# Designing a nanobody against an acylphosphatase

The target is an acylphosphatase from Candidatus Kaiserbacteria.

Target sequence: MLTELHAVISGKVQGVGYRDFVRANAEELGLKGWVKNKSDDTVEILAQGYPEKLRAFSELLQEGSVLAKVSGVATEFRTPKILYDDFSVKA

Starting nanobody, numbered sequentially along the chain: QVQLQESGGGLVQAGGSLRLSCAASGGNIIVSNMAWFRQAPGKAREFAAGINWSGSFIDYEDSVKGRFTISRDNAKNTMYLQMNSLKPEDTAVYYCAAEIRLYNSSTGRWVERNYWGKGTQVTVSS

Co-folded model of the target and the binder:
Amino acid sequence: MLTELHAVISGKVQGVGYRDFVRANAEELGLKGWVKNKSDDTVEILAQGYPEKLRAFSELLQEGSVLAKVSGVATEFRTPKILYDDFSVKA
Amino acid sequence: QVQLQESGGGLVQAGGSLRLSCAASGGNIIVSNMAWFRQAPGKAREFAAGINWSGSFIDYEDSVKGRFTISRDNAKNTMYLQMNSLKPEDTAVYYCAAEIRLYNSSTGRWVERNYWGKGTQVTVSS
């Protein structure tokens, strides 16, 4: 069943290559959606795919890029309302 | 095949110095950010020092600031960790980590993944 993961990543996660790390791994797993920096210094992610791929992806979100210091990963799984064609990095 | 190879570990007395090296090798690769992690006996692996691709951003764990210096030589795809004023609590296996880009010919896109070395043992005796 196609599923949507919404995640908010806390820690030292902006300016450390985290969004590119997320995009690269999402593309490798065949996930669609986006990643963006938020003004509260967190990173927000929306990813769509099958649950097995999304669970693997969520583990990668906790690891992060080599310079990132992830202190928290808040996740919610839900039914997609809008389907994405790619995985993008938003400004 | 991408490999990270650490070297320079060993046994040293407290107050001594060691210099670790980590060389990245493998096909047509682009090495981006690099970091040293360490794992003390019975503890989780933790960040020690990190450096971005240009060397313009450097970060240290608080316990090593002022004693450890990270650097890199991009011509050799090699990262270094100069460890001075070593303490027994610095005893750990030190791992090199790097973000490395590989071209995926199946998708026509560059893929960036984290790679890890096998580690080098540093033992500081009192």
């Amino acid at each position: 069943m196609l599923t949507e993961l919404h995640a908010v990543i806390s820690g030292k996660v902006q300016g450390v290559g985290y969004r590119d790390f997320v995009r690269a791994n999402a593309e490798e797993l065949g996930l669609k959606g986006w990643v963006k920096n938020k003004s509260d210094d967190t990173v927000e992610i929306l990813a769509q795919g099958y649950p097995e791929k999304l669970r693997a992806f969520s583990e990668l979100l906790q690891e992060g890029s080599v310079l990132a210091k992830v202190s928290g990963v808040a996740t919610e799984f839900r039914t997609p309302k809008i389907l994405y064609d790619d995985f993008s990095v938003k400004a | 095949q991408v490999q990270l190879q650490e070297s320079g570990g060993g046994l040293v007395q407290a107050g001594g110095s060691l210099r670790l090296s980590c060389a990245a090798s493998g096909g047509n690769i682009i090495v981006s950010n690099m970091a040293w992690f360490r794992q003390a006996p019975g503890k989780a692996r933790e960040f020690a020092a990190g450096i971005n691709w240009s060397g313009s951003f450097i970060d240290y764990e608080d316990s090593v600031k002022g004693r450890f210096t990270i650097s890199r030589d991009n011509a050799k795809n090699t990262m270094y960790l100069q460890m001075n004023s070593l303490k027994p609590e610095d005893t750990a296996v030190y791992y090199c980590a790097a973000e490395i880009r590989l071209y995926n010919s199946s998708t026509g896109r560059w893929v960036e993944r984290n790679y890890w070395g096998k580690g080098t043992q540093v033992t500081v005796s009192s």

All structures and effects on binding come from a model's predictions of the interface, not from measurement.

## The target's S65–L67 loop and the binder's CDR2

Problem: Binder E99, in CDR3, rests against target S65 and V66 and hydrogen-bonds to the V66 backbone. What does E99T do?

Solution: The predicted effect is positive, and this mutant becomes the working design. T99 keeps the hydrogen bond and the S65 contact, while binder N33 and E112 gain hydrogen bonds to target V16 and N25, respectively. A short, neutral side chain may let the surfaces settle together.

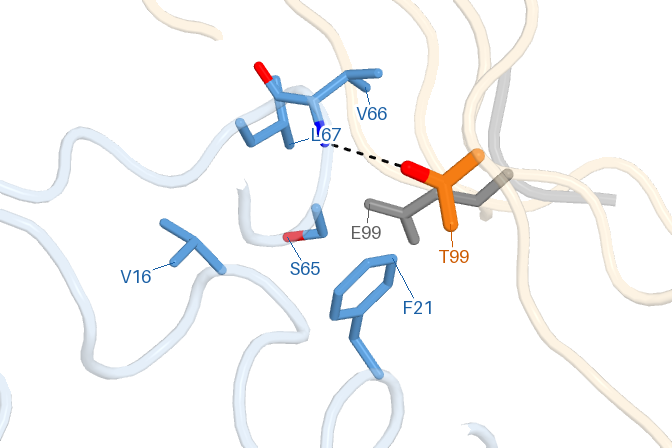
E99T beside target S65, V66 and L67, with the old side chain gray, the new one orange and target residues blue. These views use one predicted model apiece and draw its polar contacts as dashes; the description keeps to bonds found in a majority of the models.

Problem: Binder S56, in CDR2, has no lasting contact with the target. Does S56D matter?

Solution: The prediction is essentially unchanged, so serine stays. A few contacts shift elsewhere, but D56 does not engage the target either.

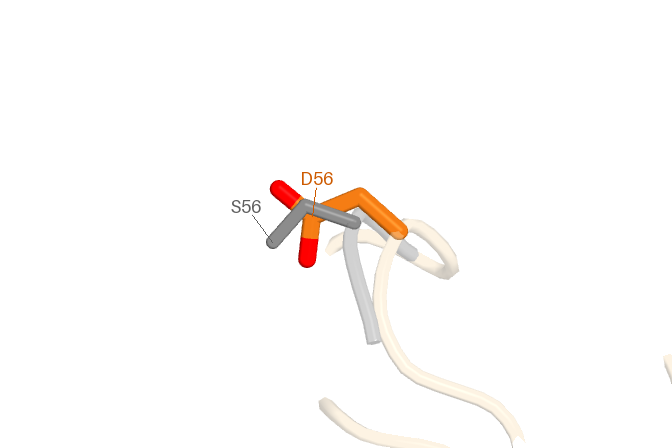
S56D, with no target residue near enough to draw.

Problem: In CDR1, binder N33 hydrogen-bonds to the backbone of target V16 and lies against L67. How does N33W fare?

Solution: It is strongly disfavored by the calculation and is dropped. The model cannot place this mutant reliably, perhaps because tryptophan is too bulky for the space beside these target loops.

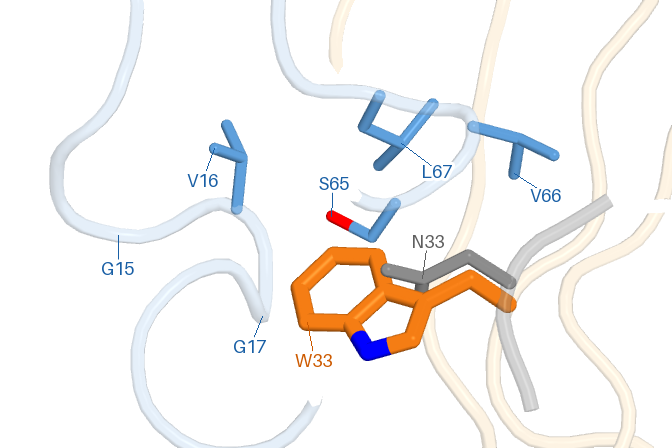
N33W with target G15–G17 and S65–L67.

Problem: Binder T99 touches target S65 and bonds to the V66 backbone. What follows from T99Q?

Solution: The predicted effect is negative, and threonine remains. Q99 keeps both interactions and also leans on V66, but binder A35, R109 and E112 lose contacts with target V66, E27 and F21, respectively. Glutamine is as long as the original glutamate, suggesting that length matters here even without charge.

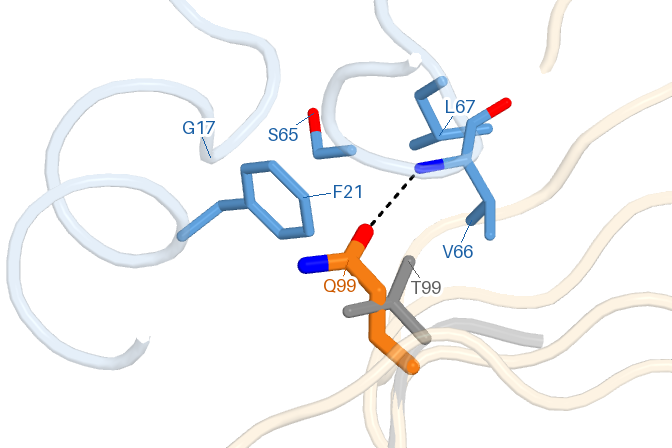
T99Q with target F21, S65, V66 and L67.

Problem: Binder W53, in CDR2, makes no consistent target contact. What happens with W53R?

Solution: The calculation favors it, and it joins the working design. R53 finds no steady partner either, although binder A97, R109 and N114 gain contacts with target V66, E27 and E63, respectively. Nothing at position 53 itself explains the gain.

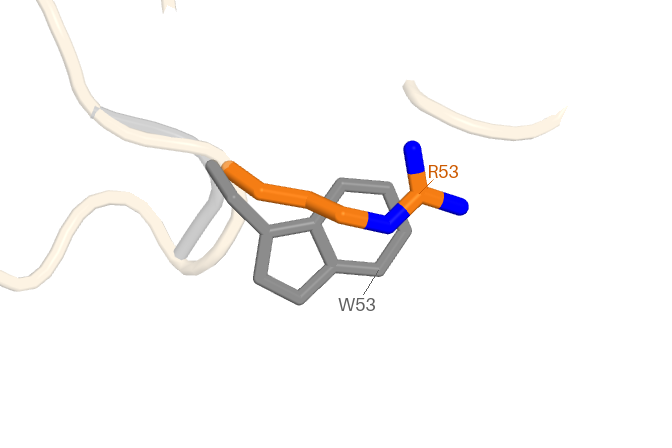
W53R, with no target residue in drawing range.

## The target's D20–E28 helix

Problem: Binder R101, in CDR3, sits near the like-charged target R23. How does R101Y compare?

Solution: This mutant is disfavored by the calculation, so arginine stays. Y101 only grazes target D20, and binder R109 loses its hydrogen bond to the backbone of target E27. That loss may outweigh any relief from repulsion.

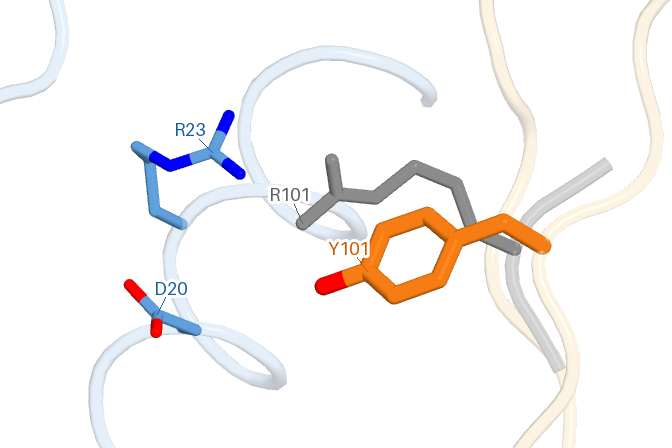
R101Y with target D20 and R23.

Problem: Binder E112, in CDR3, lies on target F21 and A24, and its backbone bonds to N25. What is the effect of E112L?

Solution: The predicted effect is positive, and leucine is carried forward. The contacts are the same, so the likely reason is chemical: the nonpolar F21 and A24 suit a hydrocarbon side chain better than a carboxylate, which is costly to withdraw from water.

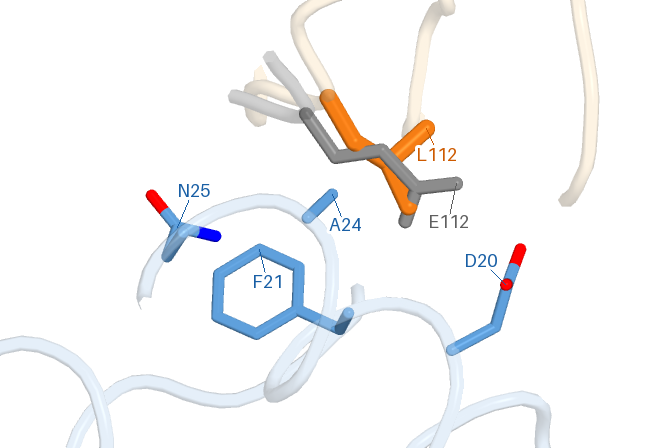
E112L with target D20, F21, A24 and N25.

Problem: Binder N33 contacts target V16 and L67, while R113 in CDR3 hydrogen-bonds to target N25 and forms a salt bridge with E28. What do N33Y and R113Q do together?

Solution: Their predicted effect is strongly negative, and neither is kept. No dependable arrangement of the complex emerges. Crowding at position 33 would echo N33W, but removing the charge of R113 could also contribute, and this mutant cannot separate the two.

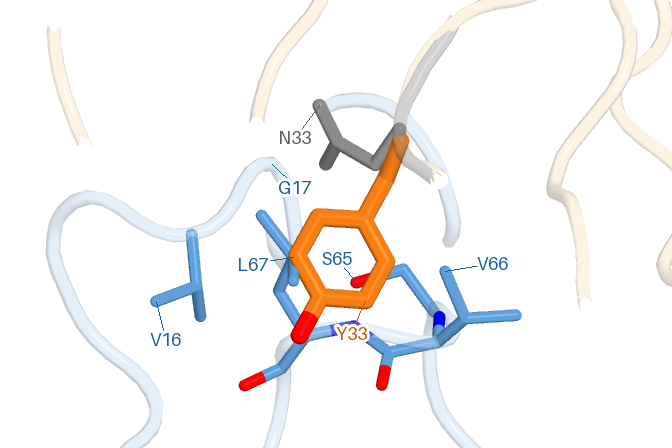
N33Y, overlaid on the earlier design's pose, with target V16, G17 and S65–L67.

## Around target K12, V16 and V66

Problem: Binder F57, in CDR2, rests on target V16 and L67. Does F57Y make a difference?

Solution: The calculation has no clear preference, and phenylalanine stays. Y57 keeps both contacts and adds a hydrogen bond to target K12, while binder R113 loses its bond to target N25. The two changes may cancel.

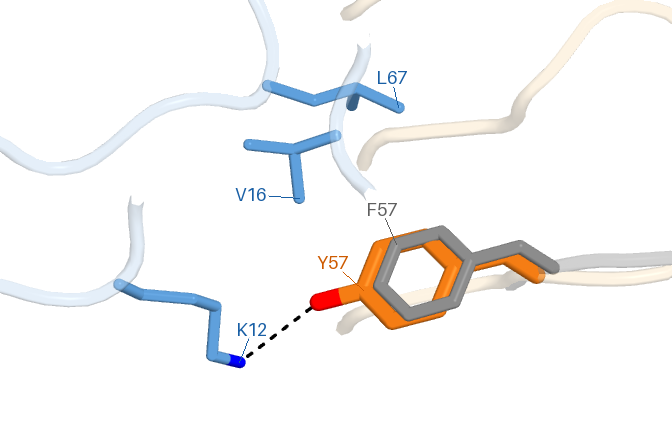
F57Y with target K12, V16 and L67.

Problem: In the working design, F57 still meets target V16 and L67, and R101 has no stable partner. What if F57Y and R101Y are combined?

Solution: The pair is favored by the calculation, and both are adopted. Y57 bonds to target K12 and lies against K12, V16 and L67, while Y101 only brushes target D20 and R23. Binder T99 trades packing on target V66 for S65. Neither replacement helps in its own trial, but R101Y alone precedes E112L, so either the pairing or the changed background may be responsible.

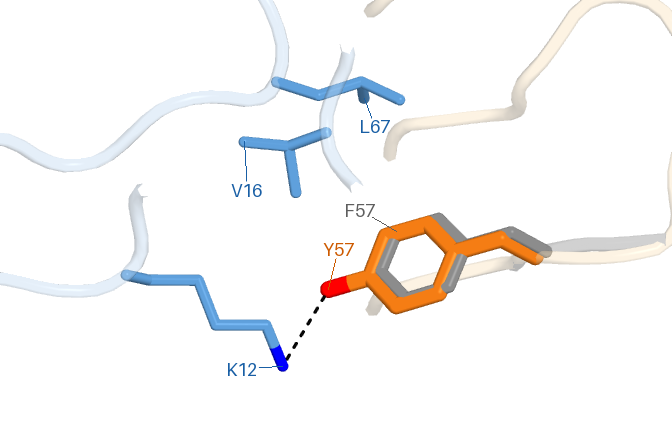
F57Y in the double mutant, with target K12, V16 and L67.

Problem: Binder A98, in CDR3, only just reaches target V66. What comes of A98V?

Solution: The calculation strongly disfavors it, so alanine is retained. V98 makes no more contact with V66. Binder Y101 gains a hydrogen bond to target D20, but L112 loses its backbone bond to target N25. The branched side chain may distort the base of CDR3, though the contacts hardly explain so large a drop.

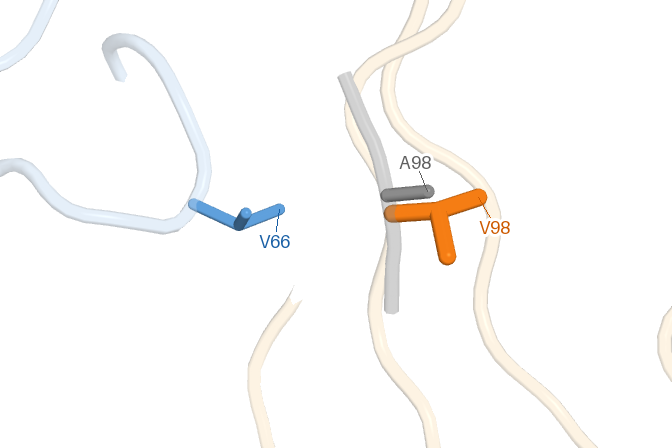
A98V with target V66.

Problem: Binder S56 still lacks a regular target contact. How does S56D behave now that its neighbor is Y57?

Solution: The predicted effect is again neutral, and serine stays. D56 remains without a partner, which probably makes its charge unimportant.

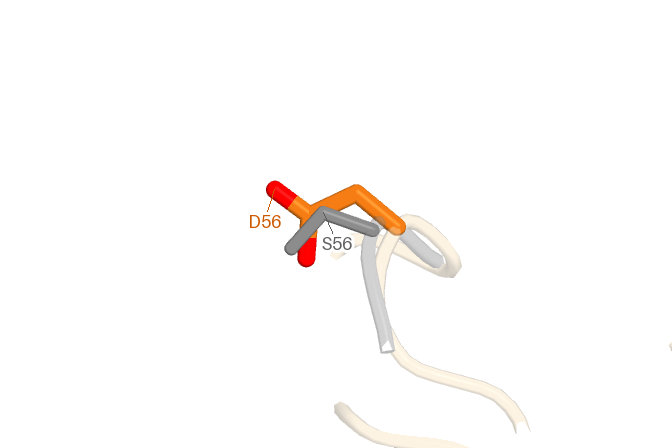
S56D, with no target residue close enough to show.

Problem: Binder N33 still bonds to the backbone of target V16 and touches L67. What does N33G do?

Solution: The predicted effect is positive, and glycine enters the working design. G33 only skims target V66 and L67, and binder A35 loses its V66 contact, but Y101 gains a hydrogen bond to target D20. Considered alongside the two aromatic replacements here, this suggests that room is worth more than the asparagine's hydrogen bond.

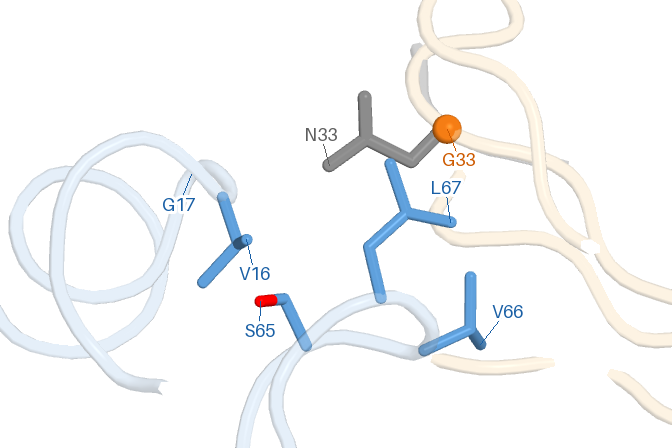
N33G with target V16, G17 and S65–L67.

Problem: Binder M34, in CDR1, has marginal contact with target V66 and L67. Does M34H change anything?

Solution: The prediction stays about level, and methionine is kept. Binder A35 regains its contact with V66, but H34 is just as peripheral as M34, which may be why little changes.

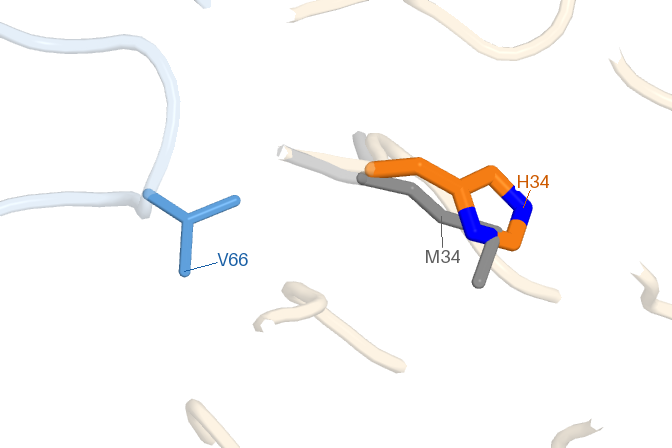
M34H with target V66.

Problem: Binder Y57 hydrogen-bonds to target K12 and sits against K12, V16 and L67. What does the reversal Y57F show?

Solution: The calculation favors neither, so tyrosine remains. F57 gives up K12 but holds V16 and L67, implying that the ring matters more than its hydroxyl. This also hints that Y101 contributes to the earlier double mutant's gain.

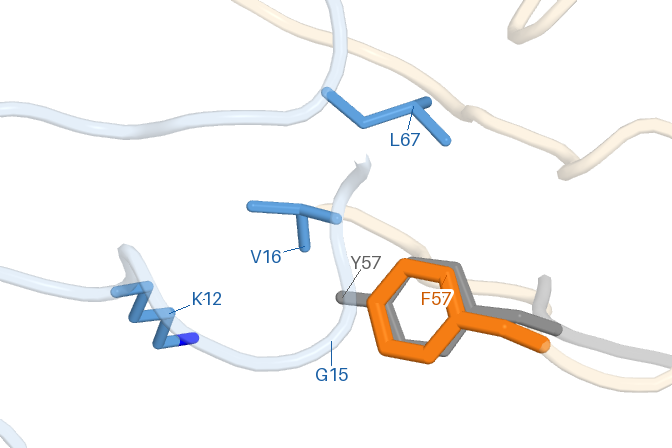
Y57F with target K12, G15, V16 and L67.

## Beside target E28 and E63

Problem: Binder V111, in CDR3, leans on target E28. How does V111S fare?

Solution: It is favored by the calculation and is carried forward. S111 scarcely meets E28, while binder Y101 now packs against target D20. A small polar residue may suit this charged neighbor better than valine, or let the loop settle differently.

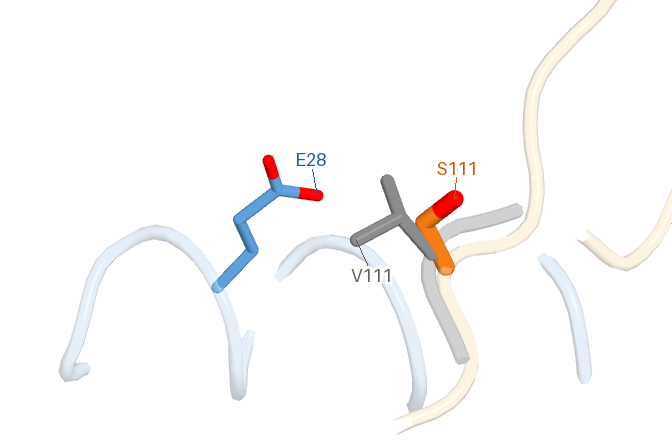
V111S with target E28.

Problem: Binder A97, in CDR3, sits against target V66. What results from A97E?

Solution: The predicted effect is negative, and alanine stays. E97 keeps the V66 contact but brings its charge near target E63, and among other shifts binder N114 loses contact with V66. Repulsion between the glutamates is a likely cause.

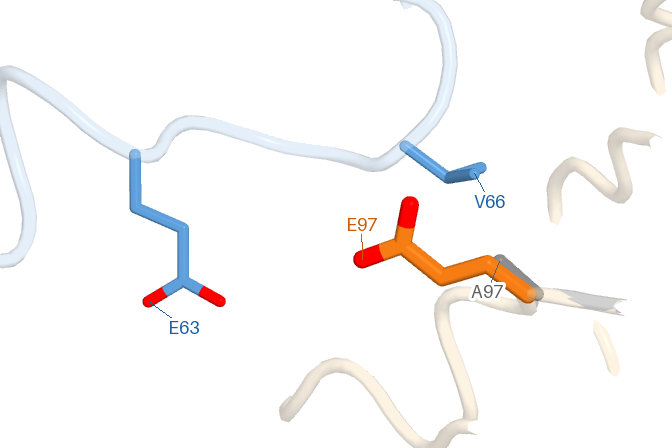
A97E with target E63 and V66.

## The whole interface

The best design carries N33G, W53R, F57Y, E99T, R101Y, V111S and E112L. The calculation strongly favors it over the starting nanobody and models its interface with confidence.

Final sequence: QVQLQESGGGLVQAGGSLRLSCAASGGNIIVSGMAWFRQAPGKAREFAAGINRSGSYIDYEDSVKGRFTISRDNAKNTMYLQMNSLKPEDTAVYYCAATIYLYNSSTGRWSLRNYWGKGTQVTVSS

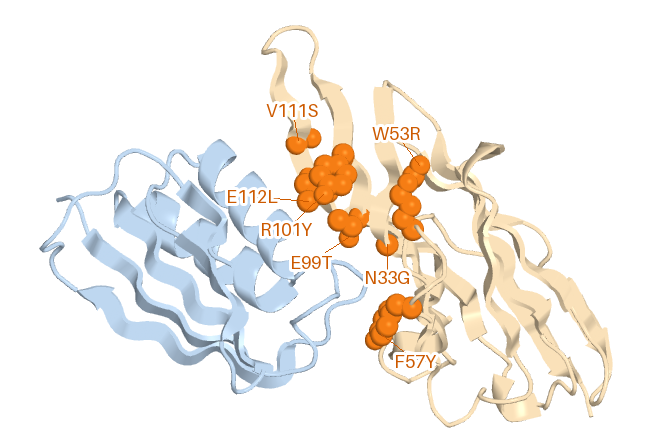
The final complex, with the target pale blue, the binder pale orange and side chains that differ from the start as orange spheres.

The predictions favor compact binder residues around the target's S65–L67 loop: glycine at 33, alanine at 97 and 98, and threonine at 99 to bond with the V66 backbone. Along the target helix, they favor nonpolar L112 against F21 and A24, with its backbone bonded to N25, and a small polar residue at 111. Binder Y101 meets target D20, though its benefit depends on context. At binder position 57, either phenylalanine or tyrosine serves to cover target V16. Arginine at 53 is favored for no evident reason.

Unchanged binder residues, none tested alone, complete the modelled interface. D59 forms salt bridges with target K12 and K69, F47 rests on K69, and R113 pairs with target E28. Binder N114 bonds to target E63 and the G64 backbone while touching F21 and V66.

The predictions argue against bulk at binder positions 33 and 98, a long side chain at 99, and negative charge at 97 or 112.